# Side-chain changes in an antibody Fv against a DUF2188 protein

The target is a DUF2188 domain-containing protein from the Burkholderia cepacia complex: MDHDSFRVGDHEYRFNAVPLTDGGWTTSIVHIDHGKFPPNEQRVDGSKRFATEDDARAHAEVMAHDLAKRQLDETHE

The starting Fv, with its heavy chain (HC) and light chain (LC) each numbered sequentially: VH: QVQLQQSGAELAKPGASVNLSCKASGYTFTDHDIHWVKQRPGQGLEWIGYISPEYEFASYNQQFKDKATLTADKSSSTAYMQLSRLTYEDSSVYYCARLRTMKTGGSDPDDVWGTGTTVTVSS VL: DVLMTQIPLSLPVSLGDQASISCRSSQNLDDKDGNSPLEWYLQKPGQSPKLLIYKASNRASGVPDRFSGSGSGTDFTLKISRVEAEDLGVYYCFQGSVTSSTFGSGTKLEIK

Computed backbone of the complex, before any changes:
């Protein structure tokens, strides 16, 4: 948990593997916009189920980087 | 021609689930998100969420996170929405839409909407 | 969640009148470059919605220049300089962030 995040400018992305009650794993991203006061926080959930925590975490990282790229593209249009 | 073709009307009982489909044609399916929108008879539009076909994730309106499940199938260029534990309040028209995208850069892409799927929840 | 409130809910006008519709968000929508991901849609009777304005003030392709959008921060306005019969329907503002989106409550434009 402690190093599963990165920041691009004012935007912070925390990515996580989330355990399911049936023993599988899914993904979640928390996007925090520090350019707002108070900081704006939004959650984005993955649509896939994974058998292992490591696979879910790797996918969550890909999701987080895509969200960061979308944010950069939106601001620079 | 860019089109979103939605599945036909659904009649369901309370407590059941339904699956709605939205088949995309005329563009590269993975280049754009698909959004889902609810409209009850005579009421306004409610954003449900979107699915990213390329990265296989969805983002949801908090009110719908326990009601709707969004998925996509790249091989058939089709987005899906499952509505679960149906109640009478789920009776609505449901639209899929390709809304303005940030991936294409300097051009203004047209929005594209399906014609809607009517879901009726009745005993 | 971002709430989007529209005023008025119903707007009866005569043909040729100017119409003005307000949209207020519960949070500042501006990005660091000063752009707002605020859109306006029109839904004509019996039809799917269609984009009119994006980024608060840019007209979508094919939208007549009698439609104009303005505003920033939390307050946004759509104006129709001379209402025509084809403008009848319900207007929605919409905020579209990369992680969440919200439609406004809607404004029904009615021709007298």
């Amino acid at each position: 948990m402690d190093h599963d995040s990165f920041r691009v400018g004012d935007h912070e992305y925390r990515f996580n593997a989330v355990p399911l009650t049936d023993g599988g794993w899914t993904t979640s991203i928390v996007h925090i916009d520090h350019g707002k006061f108070p900081p704006n926080e939004q959650r984005v959930d993955g649509s896939k189920r994974f058998a292992t925590e490591d696979d879910a975490r790797a996918h969550a990282e890909v999701m987080a980087h895509d969200l960061a790229k979308r944010q950069l593209d939106e601001t620079h249009e | 021609q860019v089109q979103l073709q939605q599945s036909g009307a659904e009649l369901a009982k309370p407590g059941a689930s339904v699956n709605l489909s939205c088949k995309a044609s005329g563009y590269t399916f993975t280049d754009h998100d698909i959004h889902w929108v609810k409209q009850r008879p005579g009421q306004g539009l409610e954003w449900i969420g979107y699915i990213s076909p390329e990265y296989e994730f969805a983002s949801y309106n908090q009110q719908f996170k326990d009601k709707a499940t969004l998925t996509a199938d790249k091989s058939s260029s089709t987005a899906y929405m499952q509505l679960s534990r149906l109640t009478y309040e789920d009776s609505s028209v449901y639209y899929c839409a390709r809304l303005r995208t940030m991936k294409t850069g300097g051009s203004d892409p047209d929005d594209v909407w399906g014609t809607g799927t009517t879901v009726t929840v009745s005993s | 969640d971002v709430l989007m409130t529209q005023i008025p809910l119903s707007l009866p006008v005569s043909l040729g009148d100017q119409a003005s519709i307000s949209c207020r968000s519960s949070q500042n929508l501006d990005d660091k470059d000063g752009n707002s991901p605020l859109e306006w849609y029109l839904q004509k009777p019996g039809q799917s919605p269609k984009l009119l304005i994006y980024k608060a003030s840019n007209r979508a392709s094919g939208v007549p220049d009698r439609f104009s959008g303005s505003g920033s921060g939390t307050d946004f306005t759509l104006k129709i300089s001379r209402v025509e019969a084809e403008d009848l329907g319900v207007y929605y503002c919409f905020q579209g962030s990369v992680t969440s989106s919200t439609f406004g409550s809607g404004t029904k434009l009615e021709i007298k």

All structures and changes in binding come from computational prediction rather than measurement.

## Step 1: LC N28M/K55L

With LC N28M/K55L, the binder is predicted to bind more weakly than the starting design. The changes replace an amide in CDR-L1 and a positive charge in CDR-L2 with hydrophobic side chains. Neither design can be placed reliably on the target, so no contact explains the decline, and the starting design stays.

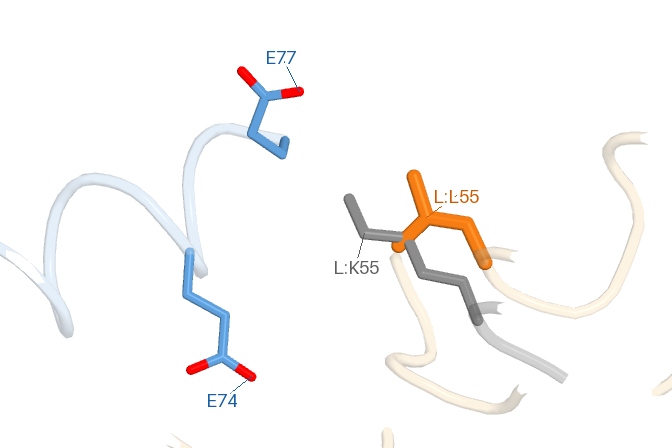
LC K55L beside target E74 and E77, with the old side chain gray, the new one orange and target residues blue. Only one of the repeated predictions is pictured each time, with dashes for its possible hydrogen bonds; the text follows the consensus of the predictions, so the two can differ.

## Step 2: HC Y50D, LC N35D

The predicted affinity of the HC Y50D, LC N35D variant is lower than that of the start. CDR-H2 loses an aromatic ring, and both it and CDR-L1 gain a negative charge. With the binding geometry still uncertain, the cause remains open, and both changes are dropped.

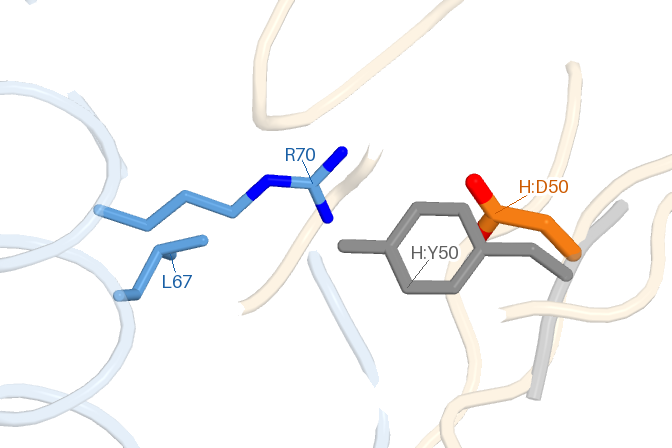
HC Y50D near target L67 and R70.

## Step 3: HC F57H/R100K

After HC F57H/R100K, computed affinity for the target worsens. Histidine puts a smaller, more polar ring in CDR-H2, while lysine keeps the CDR-H3 charge but offers fewer hydrogen bonds. There is no dependable interface in which to judge either, and the start is retained.

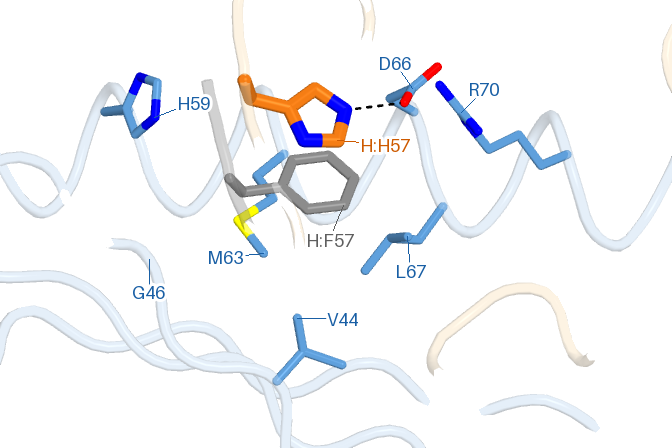
HC F57H among target residues including V44, M63 and L67.

## Step 4: HC Y55L, LC V98D

The binder is altered by HC Y55L and LC V98D, and its modelled grip on the target loosens. CDR-H2 trades an aromatic side chain for an aliphatic one, and CDR-L3 a hydrophobic one for an acid. The complex remains too ill-defined to show why, and neither change is kept.

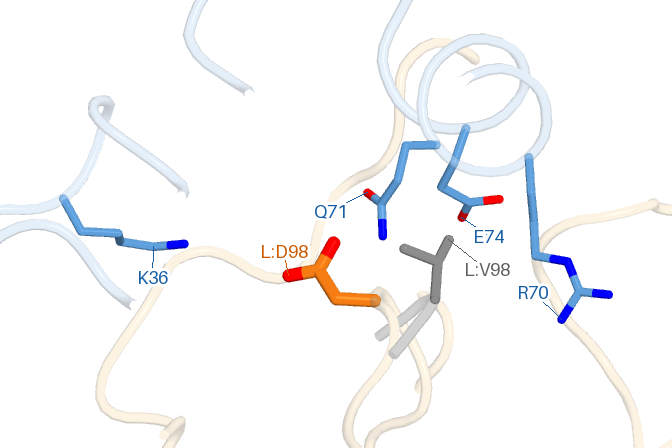
LC V98D with target K36, R70, Q71 and E74.

## Step 5: HC D33I/Y55D, LC N35L

Carrying HC D33I/Y55D and LC N35L, the binder is expected to bind more weakly than the start. An acid effectively moves from CDR-H1 to CDR-H2, and CDR-L1 becomes more hydrophobic. No trustworthy contacts are available to interpret, and the variant is set aside.

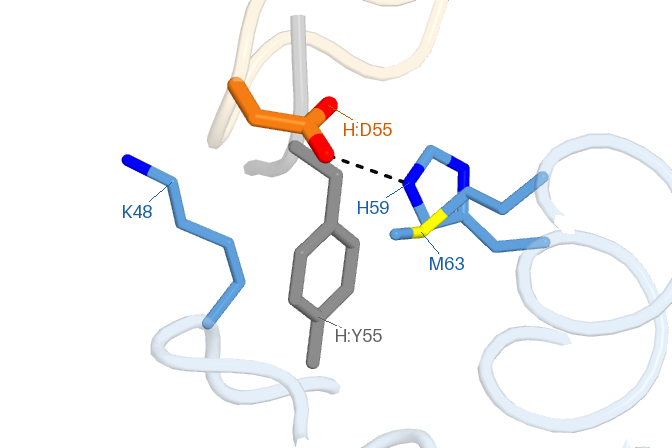
HC Y55D near target K48, H59 and M63, with the old binder laid onto the new pose.

## Step 6: HC D33E, LC D30E/Y54W

For HC D33E with LC D30E/Y54W, predicted affinity is lower than at the start. The changes are conservative, lengthening two acids and enlarging a framework aromatic. They yield no settled binding mode that could explain the result, so the start remains the best design so far.

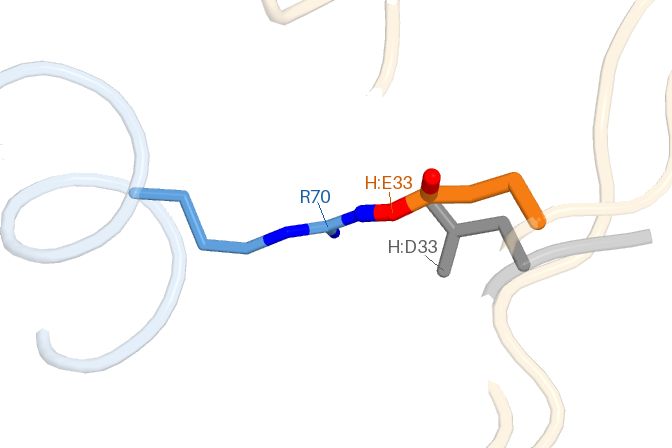
HC D33E beside target R70.

## Step 7: HC F57M, LC K32S

Following HC F57M and LC K32S, computed affinity improves, and both changes are carried forward. The Fv now takes a well-defined position, with HC M57 resting against target V44, M63 and L67, a hydrophobic patch where a strand meets a helix. Flexible methionine may fit this surface more easily than a rigid ring. LC S32 only grazes target T75, although removing the lysine could also matter, and the two effects cannot be separated.

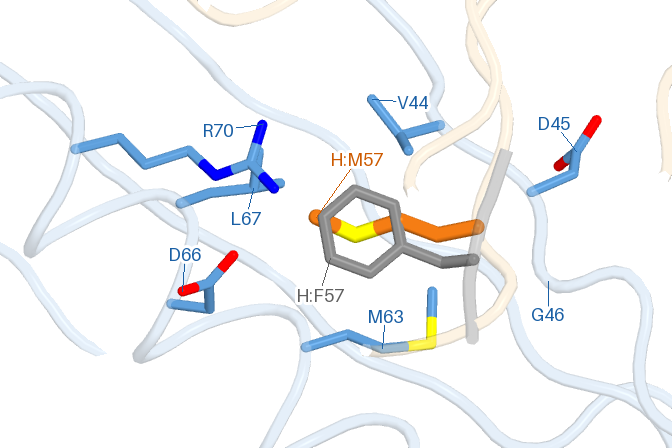
HC F57M among target residues including V44, M63 and L67.

## Step 8: HC M57I, LC V98I

Altering the binder by HC M57I and LC V98I greatly loosens its predicted grip, and the pair is discarded. Beforehand, HC M57 covers the hydrophobic patch and LC V98 lies against target R70 and Q71; afterwards, no reliable placement remains. Isoleucine branches near the backbone and may lack methionine's reach, while at LC 98 its extra carbon may crowd the helix.

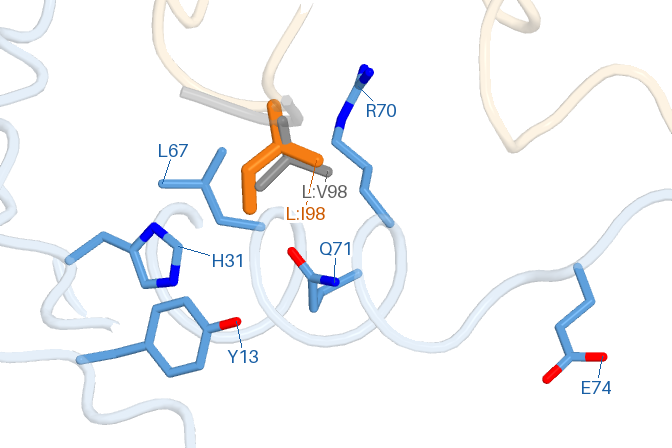
LC V98I with target residues including L67, R70 and Q71.

## Step 9: HC Y55N/E56L

With HC Y55N/E56L, the binder is predicted to bind more weakly than the best design so far, which stays in place. In that design, HC Y55 meets target V62 and D66 and makes a backbone hydrogen bond to target H59. HC E56 bonds through its backbone to target S47 and leans on target K48. The variant has no clear binding mode, perhaps because asparagine cannot replace the ring's surface and leucine suits a lysine neighbour less well than glutamate does.

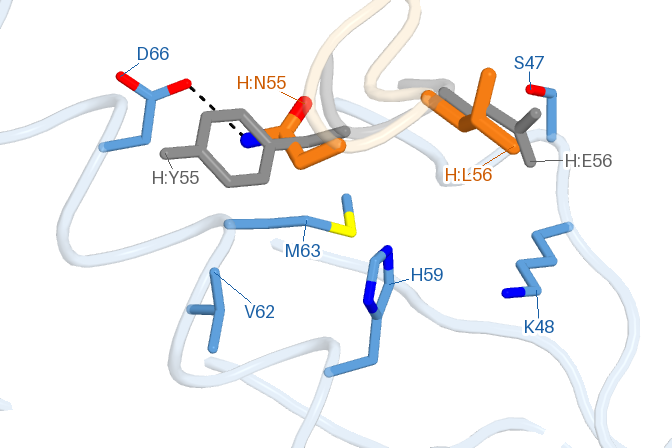
HC Y55N/E56L with target residues including S47, K48, H59, V62 and D66.

## Step 10: HC S52Y, LC D33N

The HC S52Y, LC D33N variant has higher modelled affinity than the best design so far and replaces it. HC 52 gives up a hydrogen bond to target R70 and packs against it instead, plausibly because a ring offers arginine a broad surface. LC N33 keeps the contact with target T75 while shedding a charge near the target's acidic C-terminus. Elsewhere, LC Q27 gains a hydrogen bond to target N40, and HC K65 is no longer close to the like-charged target R43.

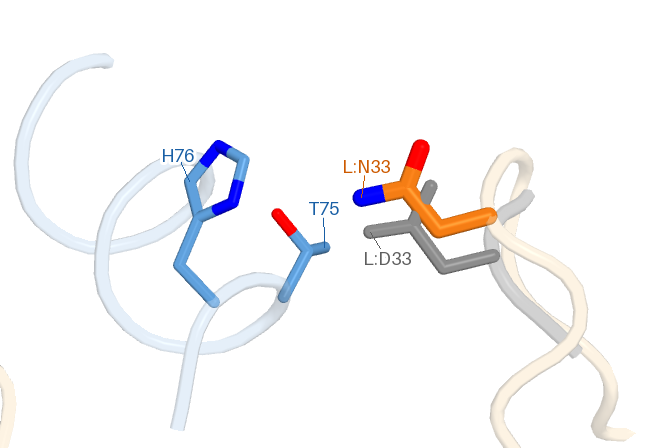
LC D33N beside target T75 and H76.

## Step 11: HC A58M/T101H, LC S97T

After HC A58M/T101H and LC S97T, predicted affinity improves, and all three are kept. HC M58 preserves the backbone pairing with target D45 and adds packing against target S47. LC T97 brushes target H31, D33, Q71 and E74, of which serine reaches only E74, while HC 101 loses its faint contact with that glutamate. LC V98 gains contact with target L67 and a backbone hydrogen bond to Q71, suggesting a better-seated CDR-L3. At target K36, packing by LC Q27 replaces a backbone bond from LC D30.

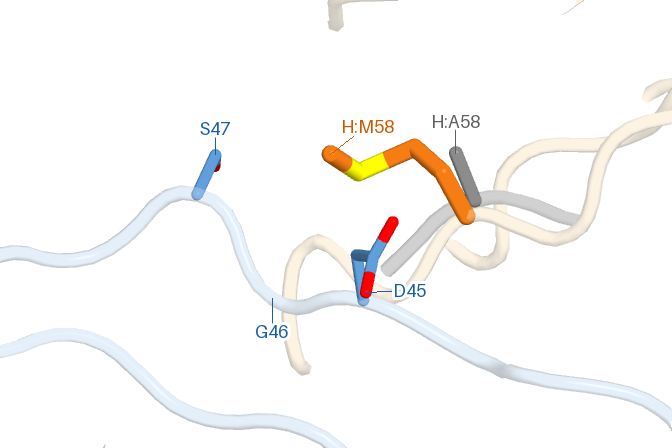
HC A58M alongside target D45, G46 and S47.

## Step 12: HC Y52T, LC L29R/S100G

The binder is altered by HC Y52T and LC L29R/S100G, and its computed grip loosens sharply. It no longer docks convincingly and is rejected. Threonine removes the ring lying against target R70, glycine removes the side chain of a residue that meets target Q42, and arginine puts a positive charge near target K36. Any of these could contribute.

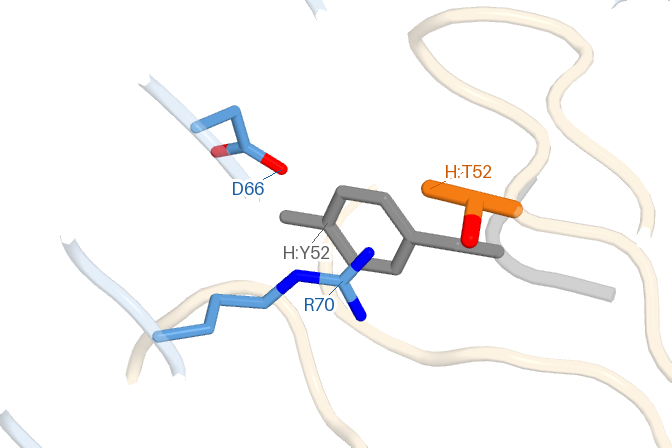
HC Y52T beside target D66 and R70.

## Step 13: HC S59Q, LC K55D/V98L

Carrying HC S59Q and LC K55D/V98L, the binder is expected to bind far more weakly than the best design so far, and it is dropped. HC 59 switches its hydrogen bond from target Q42 to the backbone of R43, and HC Y60 also loses its bond to target Q42. LC D55 lacks lysine's bond to the backbone of target E77 and may be repelled by that acid. LC L98 keeps valine's packing partners but loses the backbone bond to target Q71, while HC M57 parts from target L67. The longer side chains may be pushing the loops out of register.

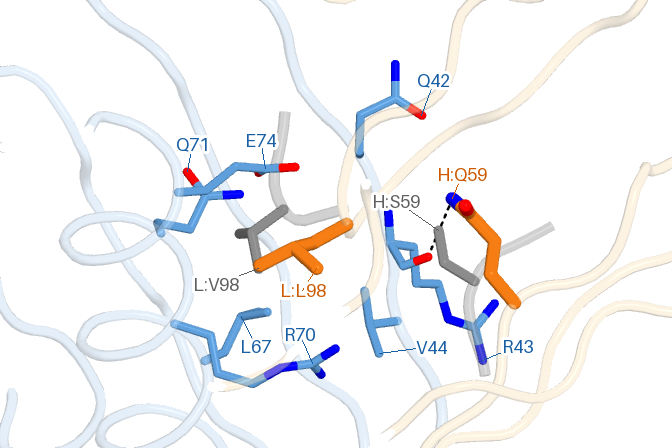
LC V98L and HC S59Q with target residues including Q42, R43, L67 and Q71.

## Step 14: HC Y52S/G106T, LC L29P

For HC Y52S/G106T with LC L29P, predicted affinity is lower than that of the best design so far, and none is retained. HC S52 recovers its hydrogen bond to target R70 at the cost of the ring's packing, so the result fits a preference for tyrosine without isolating it. HC 106 loses a marginal contact with target E77, and LC V98 loses its hold on target L67 and its bond to Q71. LC P29 still skims target K36, to which LC N28 gains a backbone bond.

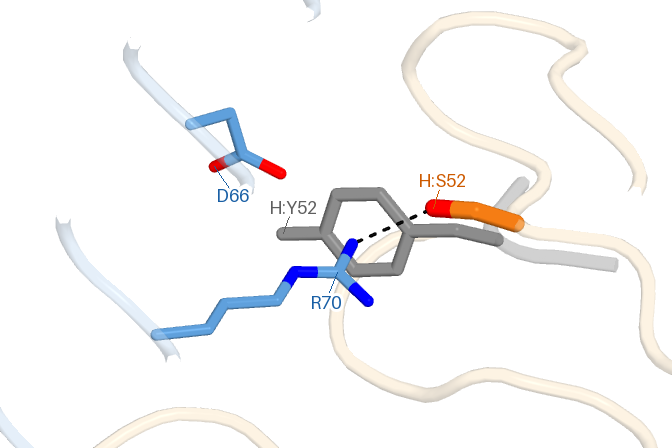
HC Y52S beside target D66 and R70.

## Step 15: HC D33L/K103T

Following HC D33L/K103T, computed affinity worsens greatly, and the variant, which has no reliable placement, is discarded. HC D33 forms a salt bridge with target R70 that leucine cannot make, whereas HC K103 has no lasting target contact. Loss of the salt bridge is therefore the likelier cause.

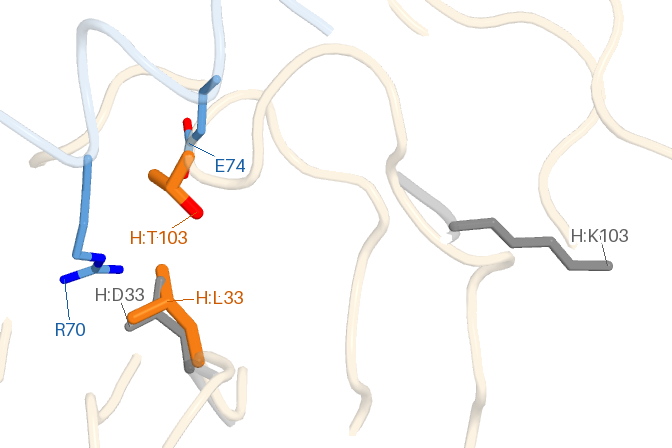
HC D33L/K103T with target R70 and E74, the variant laid onto the earlier design's pose.

## Step 16: HC S59V, LC N33S/K55E

Altering the binder by HC S59V and LC N33S/K55E loosens its modelled grip, so the step 11 design stands. HC 59 trades its hydrogen bond to target Q42 for packing against V44. LC 55 loses its bond to target E77, and LC V98 its bond to target Q71. New contacts, including a bond from LC S33 to the target T75 backbone and wider packing by HC M58, apparently do not compensate. As in step 13, an acid at LC 55 and the loss of HC S59 come together, so either may be responsible.

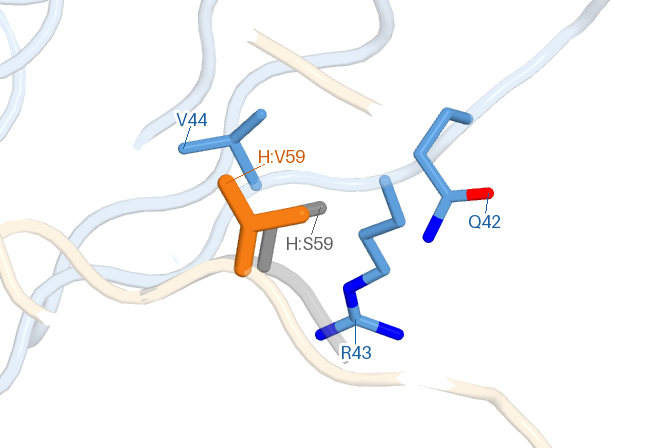
HC S59V alongside target Q42, R43 and V44.

## Step 17: HC M57F, LC T97S

With HC M57F and LC T97S, both reversions, the binder is predicted to bind far more weakly than the best design so far, and neither is kept. HC F57 touches the same hydrophobic residues as methionine. LC S97 retains only a light contact with target E74, LC V98 loses its backbone bond to target Q71, and LC D30 regains one to target K36. These modest differences do not fully explain so large a decline.

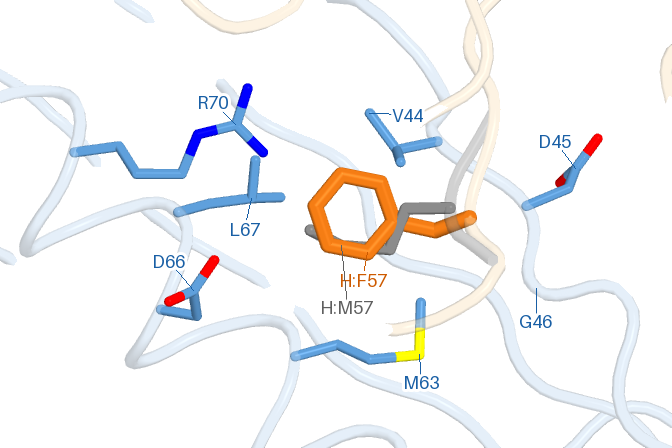
HC M57F among target residues including V44, M63 and L67.

## Step 18: HC K103T/D108S, LC D31N

The HC K103T/D108S, LC D31N variant has higher predicted affinity than the best design so far and is adopted. HC S108 hydrogen-bonds to target E77, where aspartate makes no stable contact. LC N31 sits more fully against target T75, and HC M102 gains packing with target D73 and E74. Removing two acids plausibly lets the loops approach this acidic stretch. HC 103 still has no persistent target contact, and the tolerance of threonine here points further to HC D33L as the problem in step 15.

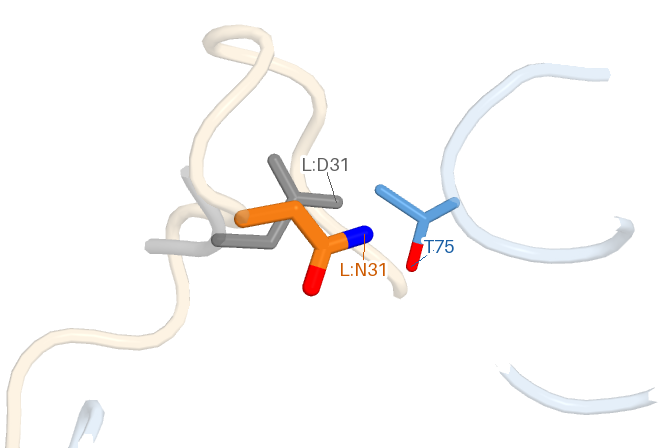
LC D31N beside target T75.

## What the predictions favour

The step 18 design is the best overall, with predicted binding far stronger than at the start. It carries HC S52Y/F57M/A58M/T101H/K103T/D108S and LC D31N/K32S/D33N/S97T.

Its sequence is: VH: QVQLQQSGAELAKPGASVNLSCKASGYTFTDHDIHWVKQRPGQGLEWIGYIYPEYEMMSYNQQFKDKATLTADKSSSTAYMQLSRLTYEDSSVYYCARLRHMTTGGSSPDDVWGTGTTVTVSS VL: DVLMTQIPLSLPVSLGDQASISCRSSQNLDNSNGNSPLEWYLQKPGQSPKLLIYKASNRASGVPDRFSGSGSGTDFTLKISRVEAEDLGVYYCFQGTVTSSTFGSGTKLEIK

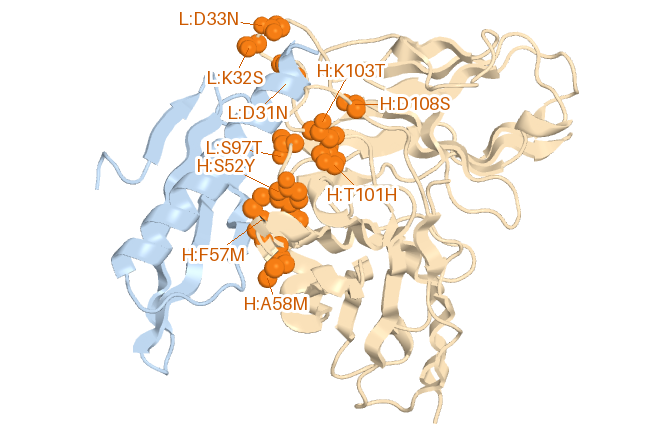
The whole final complex, with the target pale blue, the binder pale orange and side chains that differ from the start as orange spheres.

The predictions favour a flexible hydrophobic methionine at HC 57 against target V44, M63 and L67, with an aromatic HC Y55 alongside. Target R70 is best met by an acid at HC 33 and a ring at HC 52. Along target Q42 to S47, the favoured arrangement combines a small hydrogen-bonding serine at HC 59 with backbone pairing from HC E56 and M58. In CDR-L3, the compact LC T97, V98, T99 and S100 together cover target H31, Q42 and the adjoining helix.

At the acidic target C-terminus, the predictions favour positive or neutral polar partners: HC R100 and LC K55 for salt bridges, and HC S108 and LC N31, N33 and N35 for hydrogen bonds and close packing. They disfavour acids facing this stretch, loss of the salt bridge to target R70, rigid or branched replacements for HC M57, and extra bulk at HC 59 or LC 98. Because every step combines changes, each preference at a single position remains an inference.